# A Nanobody Against a Helical Surface of an AIG2-like Protein

The surface this nanobody covers is mostly helical, with hydrophobic side chains lying among acidic and other polar groups. It is formed by a stretch near the C-terminus and a neighboring helix of the target, a bacterial gamma-glutamylcyclotransferase AIG2-like domain-containing protein. All structures and binding outcomes here are computational predictions, not experimental measurements.

Target sequence: MNDQMLYFAYGSNMSSRRLKERVPSARFRFTATLESHDLRFHKRSRDGSAKCDALETRDPQHQVIGVVFEIAQAEKAELDRHEGLGNGYEEKQVTLLTGSDDSITAFTYYATHIDSLLKPYSWYKHHVLSGAREHRFPTTYIDRIDRIETITDPTSERHALEMAIYIDKLE

Starting nanobody: QLQLVESGGGLVQAGGSMRLSCAASGFTLKYILGWHRQAPGKQRELVAKIVVRKTTYDDSVKGRFTISRDNTKNTVYLQMNSLKVEDTAVYYCAAYTFKGVPLYVYWGQGTQVTVSS

Predicted structure:
């Protein structure tokens, strides 16, 4: 129980509902900012689409906003497996800024397989937007994400499966 | 004209059985289908759903209710067994579809189910 890790999510895992399906111990802690990184939809996925990356740019004008979750250390390996650690994502420790001028250390994933010509599927961007809205990110940041061009998943069954987690919120 | 039409509701004694049907016209039922109910003074609640091939049920009806579909009739069903007075409600079918990203829901008009003791 007390063996906990801090995980910085900046993509589809910002949706608490989505993350908890894979990492049941996940608990929201706070939002945070990763400086000198820029959010990109350029990580090559095996499904033919792009996924999120926090690209280190070393530009102090760039930042990535995300969510820090507390997760059980025992579930780290399962999260790594779902994220494809070693197969397009790697992990690193990052220093994050919080809203009270504090800084903290957490682990995050970053892309090693990049293809800037790919576009995300519409359901993937929906997960990212849902997470950003859930955690009340600045509207200018949300608008940037919303403007990212998407493509339609040719596998309509996969689109339905990915979107089904939001059914309860449409009542 | 796109619509869902429920049928099969009515009055039944506790312990009895009833089958609700919901036929789609004007469109083909897709991957996500559900039955909801609304009891007097309560909010509408999900009772059962199909996501692709997986069925799930609210705990209050698990083991008693079965959702199914017949693609040749473009119809979804709710078989209700061992009915209780607490199951009294207006039952609505729902068909979920996607118009791009926004999830769009077609609702039926509802059918009353009344369970008497």
């Amino acid at each position: 129980m007390n063996d906990q890790m801090l995980y910085f999510a900046y993509g589809s895992n910002m949706s608490s509902r989505r993350l908890k399906e894979r990492v049941p111990s996940a608990r929201f802690r706070f939002t945070a900012t990763l400086e000198s990184h820029d959010l990109r939809f350029h990580k090559r996925s095996r499904d033919g689409s792009a996924k999120c990356d926090a690209l280190e740019t070393r530009d102090p004008q760039h930042q990535v906003i995300g969510v820090v979750f507390e997760i059980a250390q025992a579930e780290k390996a399962e999260l790594d497996r779902h994220e494809g650690l070693g197969n397009g994502y790697e992990e690193k420790q990052v220093t994050l800024l919080t809203g009270s001028d504090d800084s903290i250390t957490a682990f995050t994933y970053y892309a090693t397989h990049i293809d800037s010509l790919l576009k995300p599927y519409s359901w993937y961007k929906h997960h990212v937007l849902s997470g950003a809205r859930e955690h009340r990110f600045p509207t200018t940041y949300i608008d940037r994400i919303d403007r990212i061009e998407t493509i339609t998943d040719p596998t309509s069954e996969r689109h339905a499966l990915e979107m089904a987690i939001y059914i309860d919120k449409l009542e | 004209q796109l619509q869902l039409v429920e049928s099969g509701g009515g009055l039944v004694q506790a312990g009895g059985s009833m089958r609700l049907s919901c036929a789609a016209s004007g469109f083909t039922l897709k991957y996500i289908l559900g039955w909801h109910r609304q009891a007097p003074g309560k909010q509408r609640e999900l009772v059962a759903k199909i996501v692709v091939r997986k069925t799930t049920y609210d705990d209050s009806v698990k083991g008693r209710f079965t959702i199914s579909r017949d693609n040749t009739k473009n119809t979804v069903y709710l078989q209700m067994n061992s009915l209780k007075v607490e199951d009294t409600a207006v039952y609505y079918c729902a068909a979920y579809t996607f118009k791009g990203v926004p999830l769009y829901v077609y609702w039926g008009q509802g059918t009353q189910v009344t369970v008497s003791s």

Residues are numbered sequentially along each chain, not by an antibody scheme, and all mutations are in the binder. Each mutant is compared with the reference, the best design so far, which is initially the starting nanobody.

## 1. F98L/V101H

In CDR3, F98 rests against target H159, A160 and M163, and V101 against target S122 and H126. Given F98L/V101H, the model expects diminished binding. No reliable pose emerges, so the cost could lie in losing an aromatic ring, in replacing valine with a larger, polar residue, or both.

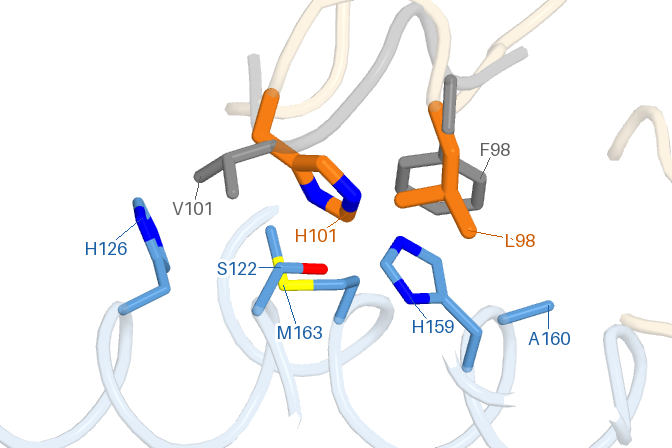
F98L/V101H is laid onto the earlier pose near target S122, H126, H159, A160 and M163, with old side chains gray, new ones orange and target residues blue. In every panel, a dashed line is a polar contact in that particular model; the description keeps to bonds found in a majority of the models.

## 2. V52H/Y96L

V52 in CDR2 touches target E157 and L161, while Y96 in CDR3 touches target I167. Binding of the V52H/Y96L mutant is assessed as weaker than that of the reference in the model. Its placement is uncertain, but either mutation might disturb packing against an aliphatic target side chain.

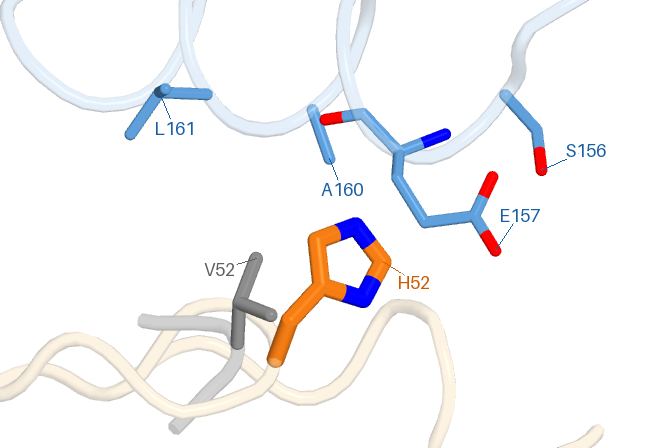
V52H is shown with target S156, E157, A160 and L161.

## 3. R53D

R53 in CDR2 forms a salt bridge with target E157. What is modeled here is R53D, and it appears to impair binding. The new contacts cannot be assigned, though repulsion between two carboxylates is a plausible cause.

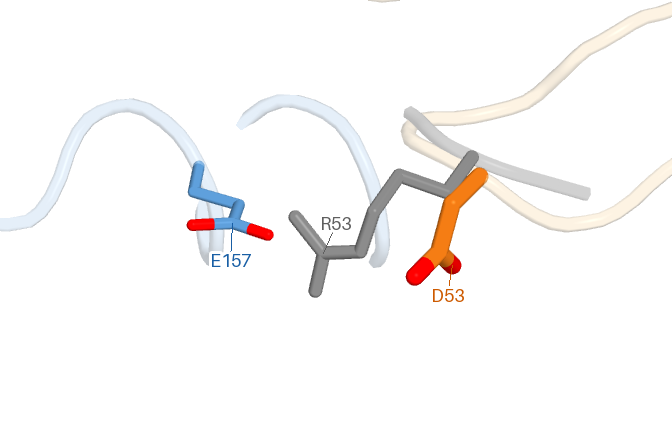
R53D is shown with target E157.

## 4. R53K

The arginine that pairs with target E157 now becomes lysine, keeping its charge. R53K yields a binder predicted to grip the target less firmly than the reference. There is no dependable pose to explain why, but positive charge alone seems insufficient here.

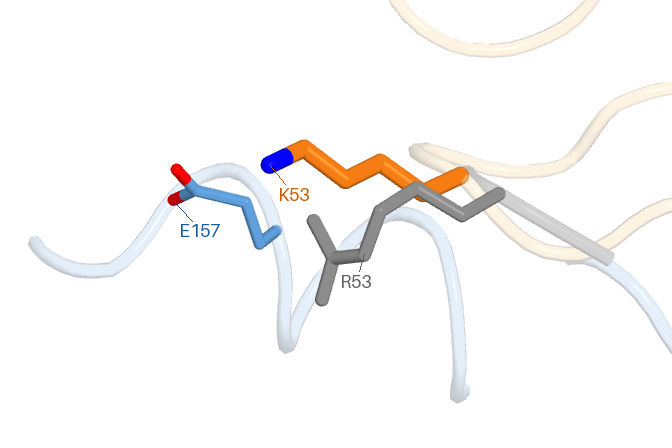
R53K is shown with target E157.

## 5. L29F/V51L

L29 in CDR1 makes no lasting contact with the target, whereas V51 in CDR2 sits against target L161 and A164. Predicted binding by the L29F/V51L mutant trails that of the reference. The model settles on no clear arrangement. Leucine may crowd the space that valine fills, or phenylalanine may distort CDR1.

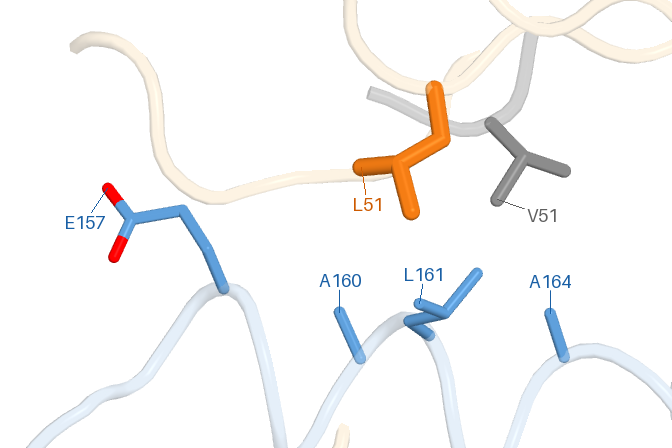
V51L is shown with target E157, A160, L161 and A164.

## 6. Y31T/I32L

In CDR1, Y31 lies over target S156, E157 and A160, and I32 meets target A160 and I167. Computed binding after Y31T/I32L is worse than that of the reference. The pose is unresolved. Threonine may cover too little of the helix, or position 32 may prefer a side chain that branches close to the backbone.

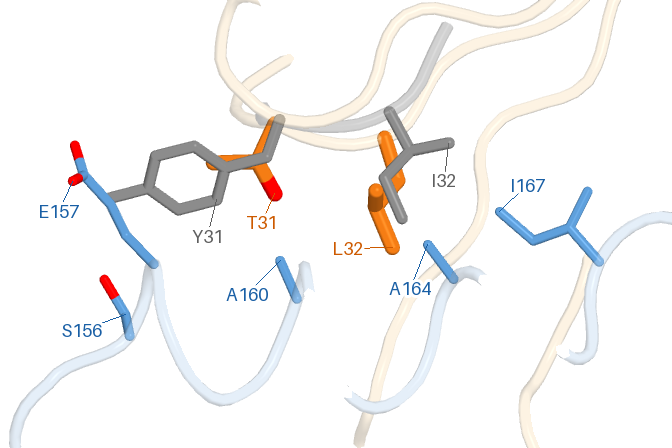
Y31T/I32L is shown with target S156, E157, A160, A164 and I167.

## 7. Y31K/F98H

Two aromatic residues change: Y31, over target S156, E157 and A160, and F98, against target H159, A160 and M163. Given Y31K/F98H, the model expects essentially unaltered binding, and the starting design remains the reference.

K31 forms a salt bridge with target E157 as R53 loses its own, and H98 touches target S156. Binder K49 hydrogen-bonds to the backbone of target A164, the backbone of binder G100 bonds to target H159, and binder L103 reaches target M163. These gains may offset the lost aromatic packing.

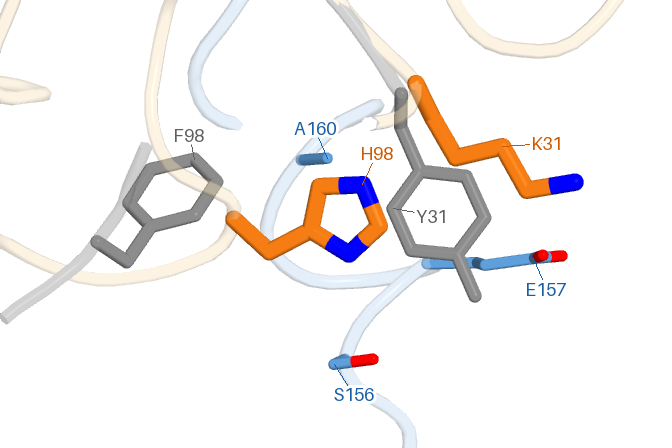
Y31K/F98H is shown with target S156, E157 and A160, the old binder laid onto the new pose.

## 8. Y31L/L103I

Y31 covers target S156, E157 and A160, and L103 in CDR3 leans on target I167 and L170. The Y31L/L103I mutant is assessed next, and its predicted binding is stronger than that of the reference. Both mutations are carried forward.

L31 keeps the partners of the tyrosine, so these contacts need no ring. I103 retains target I167 but not L170. The hydrogen bonds from binder K49 to the target A164 backbone and from the binder G100 backbone to target H159 appear again. The binder may be seated more closely, though neither mutation can be credited alone.

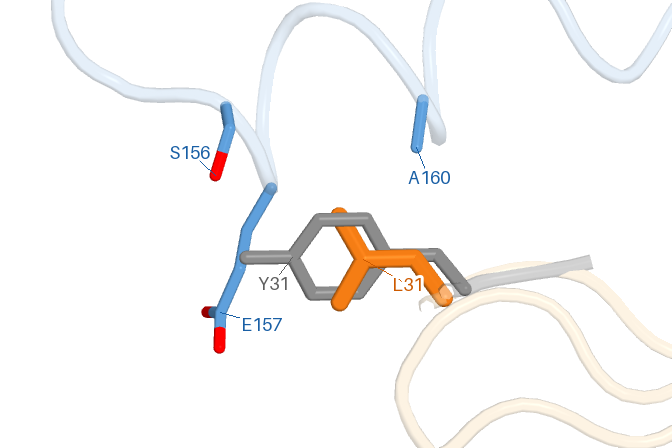
Y31L is shown with target S156, E157 and A160.

## 9. K49D/F98V

K49 in CDR2 donates a hydrogen bond to the backbone of target A164, and F98 contacts target H159, A160 and M163. When K49D/F98V is modeled, it appears to impair binding severely. No trustworthy pose results. Aspartate cannot donate the lysine's bond and valine is much smaller than phenylalanine, so both may contribute.

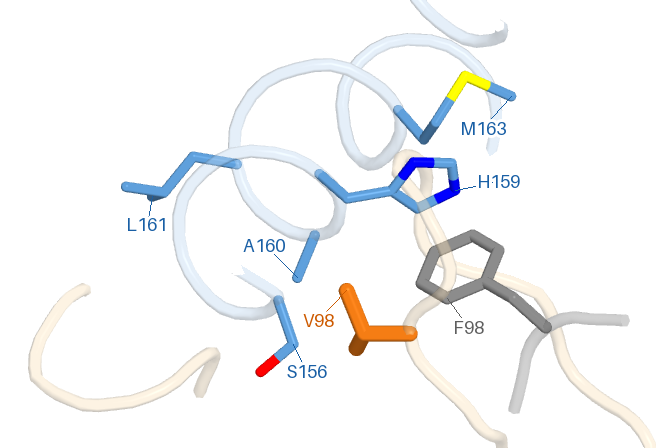
F98V is laid onto the earlier pose near target S156, H159, A160, L161 and M163.

## 10. K30G

K30 in CDR1 has no persistent partner on the target. K30G yields a binder expected to grip the target more firmly, and it becomes the reference.

G30 has no persistent partner either, but binder framework residue L46 now touches target L170. The local contacts do not explain the gain. Glycine may permit a more favorable loop conformation.

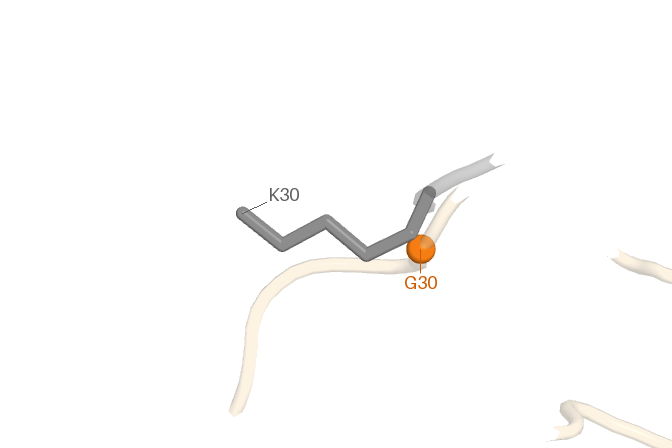
K30G is shown with no target residue close enough to be drawn.

## 11. V51L/I103F

V51 adjoins target L161 and A164, and in the current reference I103 adjoins target M163 and I167. Predicted binding by the V51L/I103F mutant falls far behind that of the reference. The binder cannot be placed with confidence. Both side chains grow, which suggests crowding. V51L has now appeared in two unfavorable mutants, though never alone.

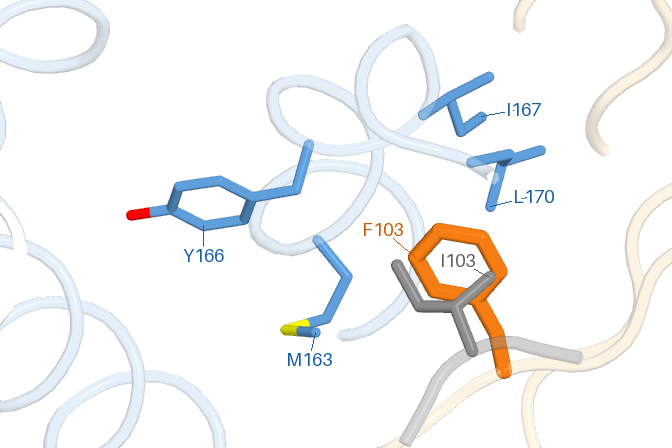
I103F is shown with target M163, Y166, I167 and L170.

## 12. F98L/V101K

F98 faces target H159, A160 and M163, and V101 faces target S122 and H126. Modeled binding after F98L/V101K is worse than that of the reference.

L98 keeps the same partners, while K101 loses steady contact with the target. This points to position 101, where a flexible, charged side chain may settle poorly, although leucine may also fill its site less well than a ring.

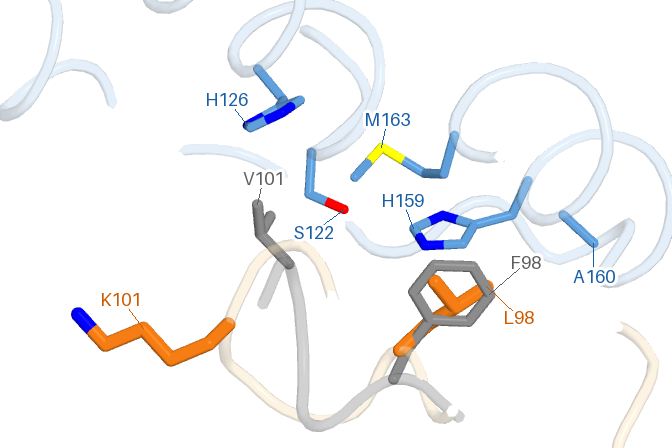
F98L/V101K is shown with target S122, H126, H159, A160 and M163.

## 13. L31N/K54E

L31 lies on target S156, E157 and A160, while K54 in CDR2 has no stable contact. Given L31N/K54E, the model expects diminished binding.

N31 hydrogen-bonds to both the backbone and side chain of target S156 and still touches target E157 and A160. The new bonds may not repay the cost of stripping water from an amide, or E54 may be unwelcome near an acidic surface.

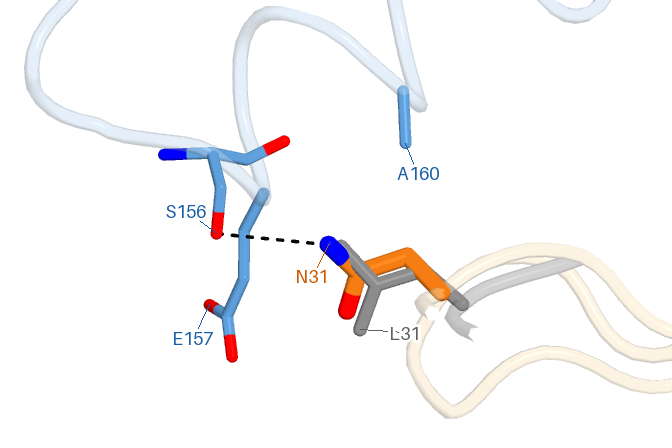
L31N is shown with target S156, E157 and A160.

## 14. R53T/P102I

R53 holds its salt bridge to target E157, and P102 in CDR3 makes no regular contact. For the R53T/P102I mutant, computed binding is stronger than that of the reference, and both mutations are kept.

Neither new residue steadily touches the target. Binder V101 gains target M163, and binder L46 loses target L170. The salt bridge thus seems dispensable in this setting, despite the results for R53D and R53K. Replacing proline may let CDR3 adjust, or threonine may suit CDR2, but the effects cannot be separated.

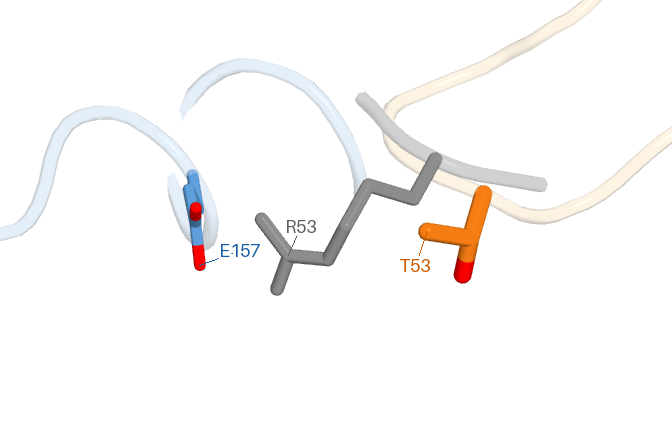
R53T is shown with target E157.

## 15. I32T/F98Y

I32 contacts target A160 and I167, and F98 contacts target H159, A160 and M163. The modeled change is I32T/F98Y, and it appears to enhance binding, making this mutant the reference.

T32 keeps only target I167, Y98 preserves the ring's partners, and binder V51 gains target A160. Threonine retains the branching of isoleucine in a smaller volume, which may ease the fit, but the tyrosine could equally be responsible.

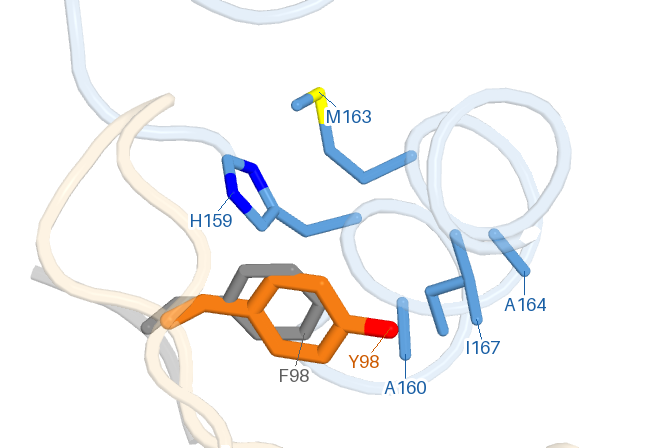
F98Y is shown with target H159, A160, M163, A164 and I167.

## The resulting design

The best design overall is mutant 15, which carries K30G/Y31L/I32T/R53T/F98Y/P102I/L103I. It is predicted to bind far better than the starting nanobody, and its interface is modeled with confidence.

Final sequence: QLQLVESGGGLVQAGGSMRLSCAASGFTLGLTLGWHRQAPGKQRELVAKIVVTKTTYDDSVKGRFTISRDNTKNTVYLQMNSLKVEDTAVYYCAAYTYKGVIIYVYWGQGTQVTVSS

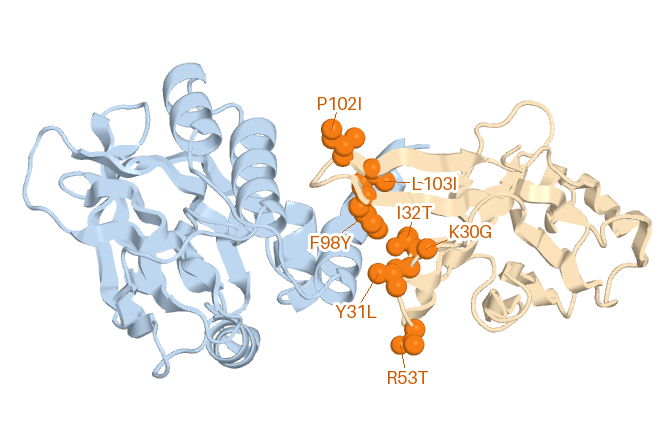
The whole final complex shows the target in pale blue and the binder in pale orange, with side chains that differ from the start as orange spheres.

## What this target wants from a binder

The predictions favor compact, mostly nonpolar side chains along the target's helical surface. At one end, binder L31 covers target S156, E157 and A160, while binder V51, V52 and K54 gather around target L161. At the other, binder T32, Y96 and I103 converge on target I167, with I103 also reaching target M163, Y166 and L170.

Between them, the favored designs place an aromatic ring at binder position 98 against target H159, A160 and M163, and a valine at 101 spanning target S122, H126 and M163. Hydrogen bonds come from binder K49 to the target A164 backbone and from the binder G100 backbone to target H159. Positions without direct contact also deserve attention, with glycine at 30 the clearest case.

The predictions disfavor aspartate or lysine at binder position 53. On the less certain evidence of paired mutations, they also discourage extra bulk at 51 and 103, histidine at 52, histidine or lysine at 101, aliphatic replacements at 96 and 98, short polar residues at 31, and acidic residues at 49 and 54. Overall, they appear to favor a close fit over added salt bridges or side-chain hydrogen bonds.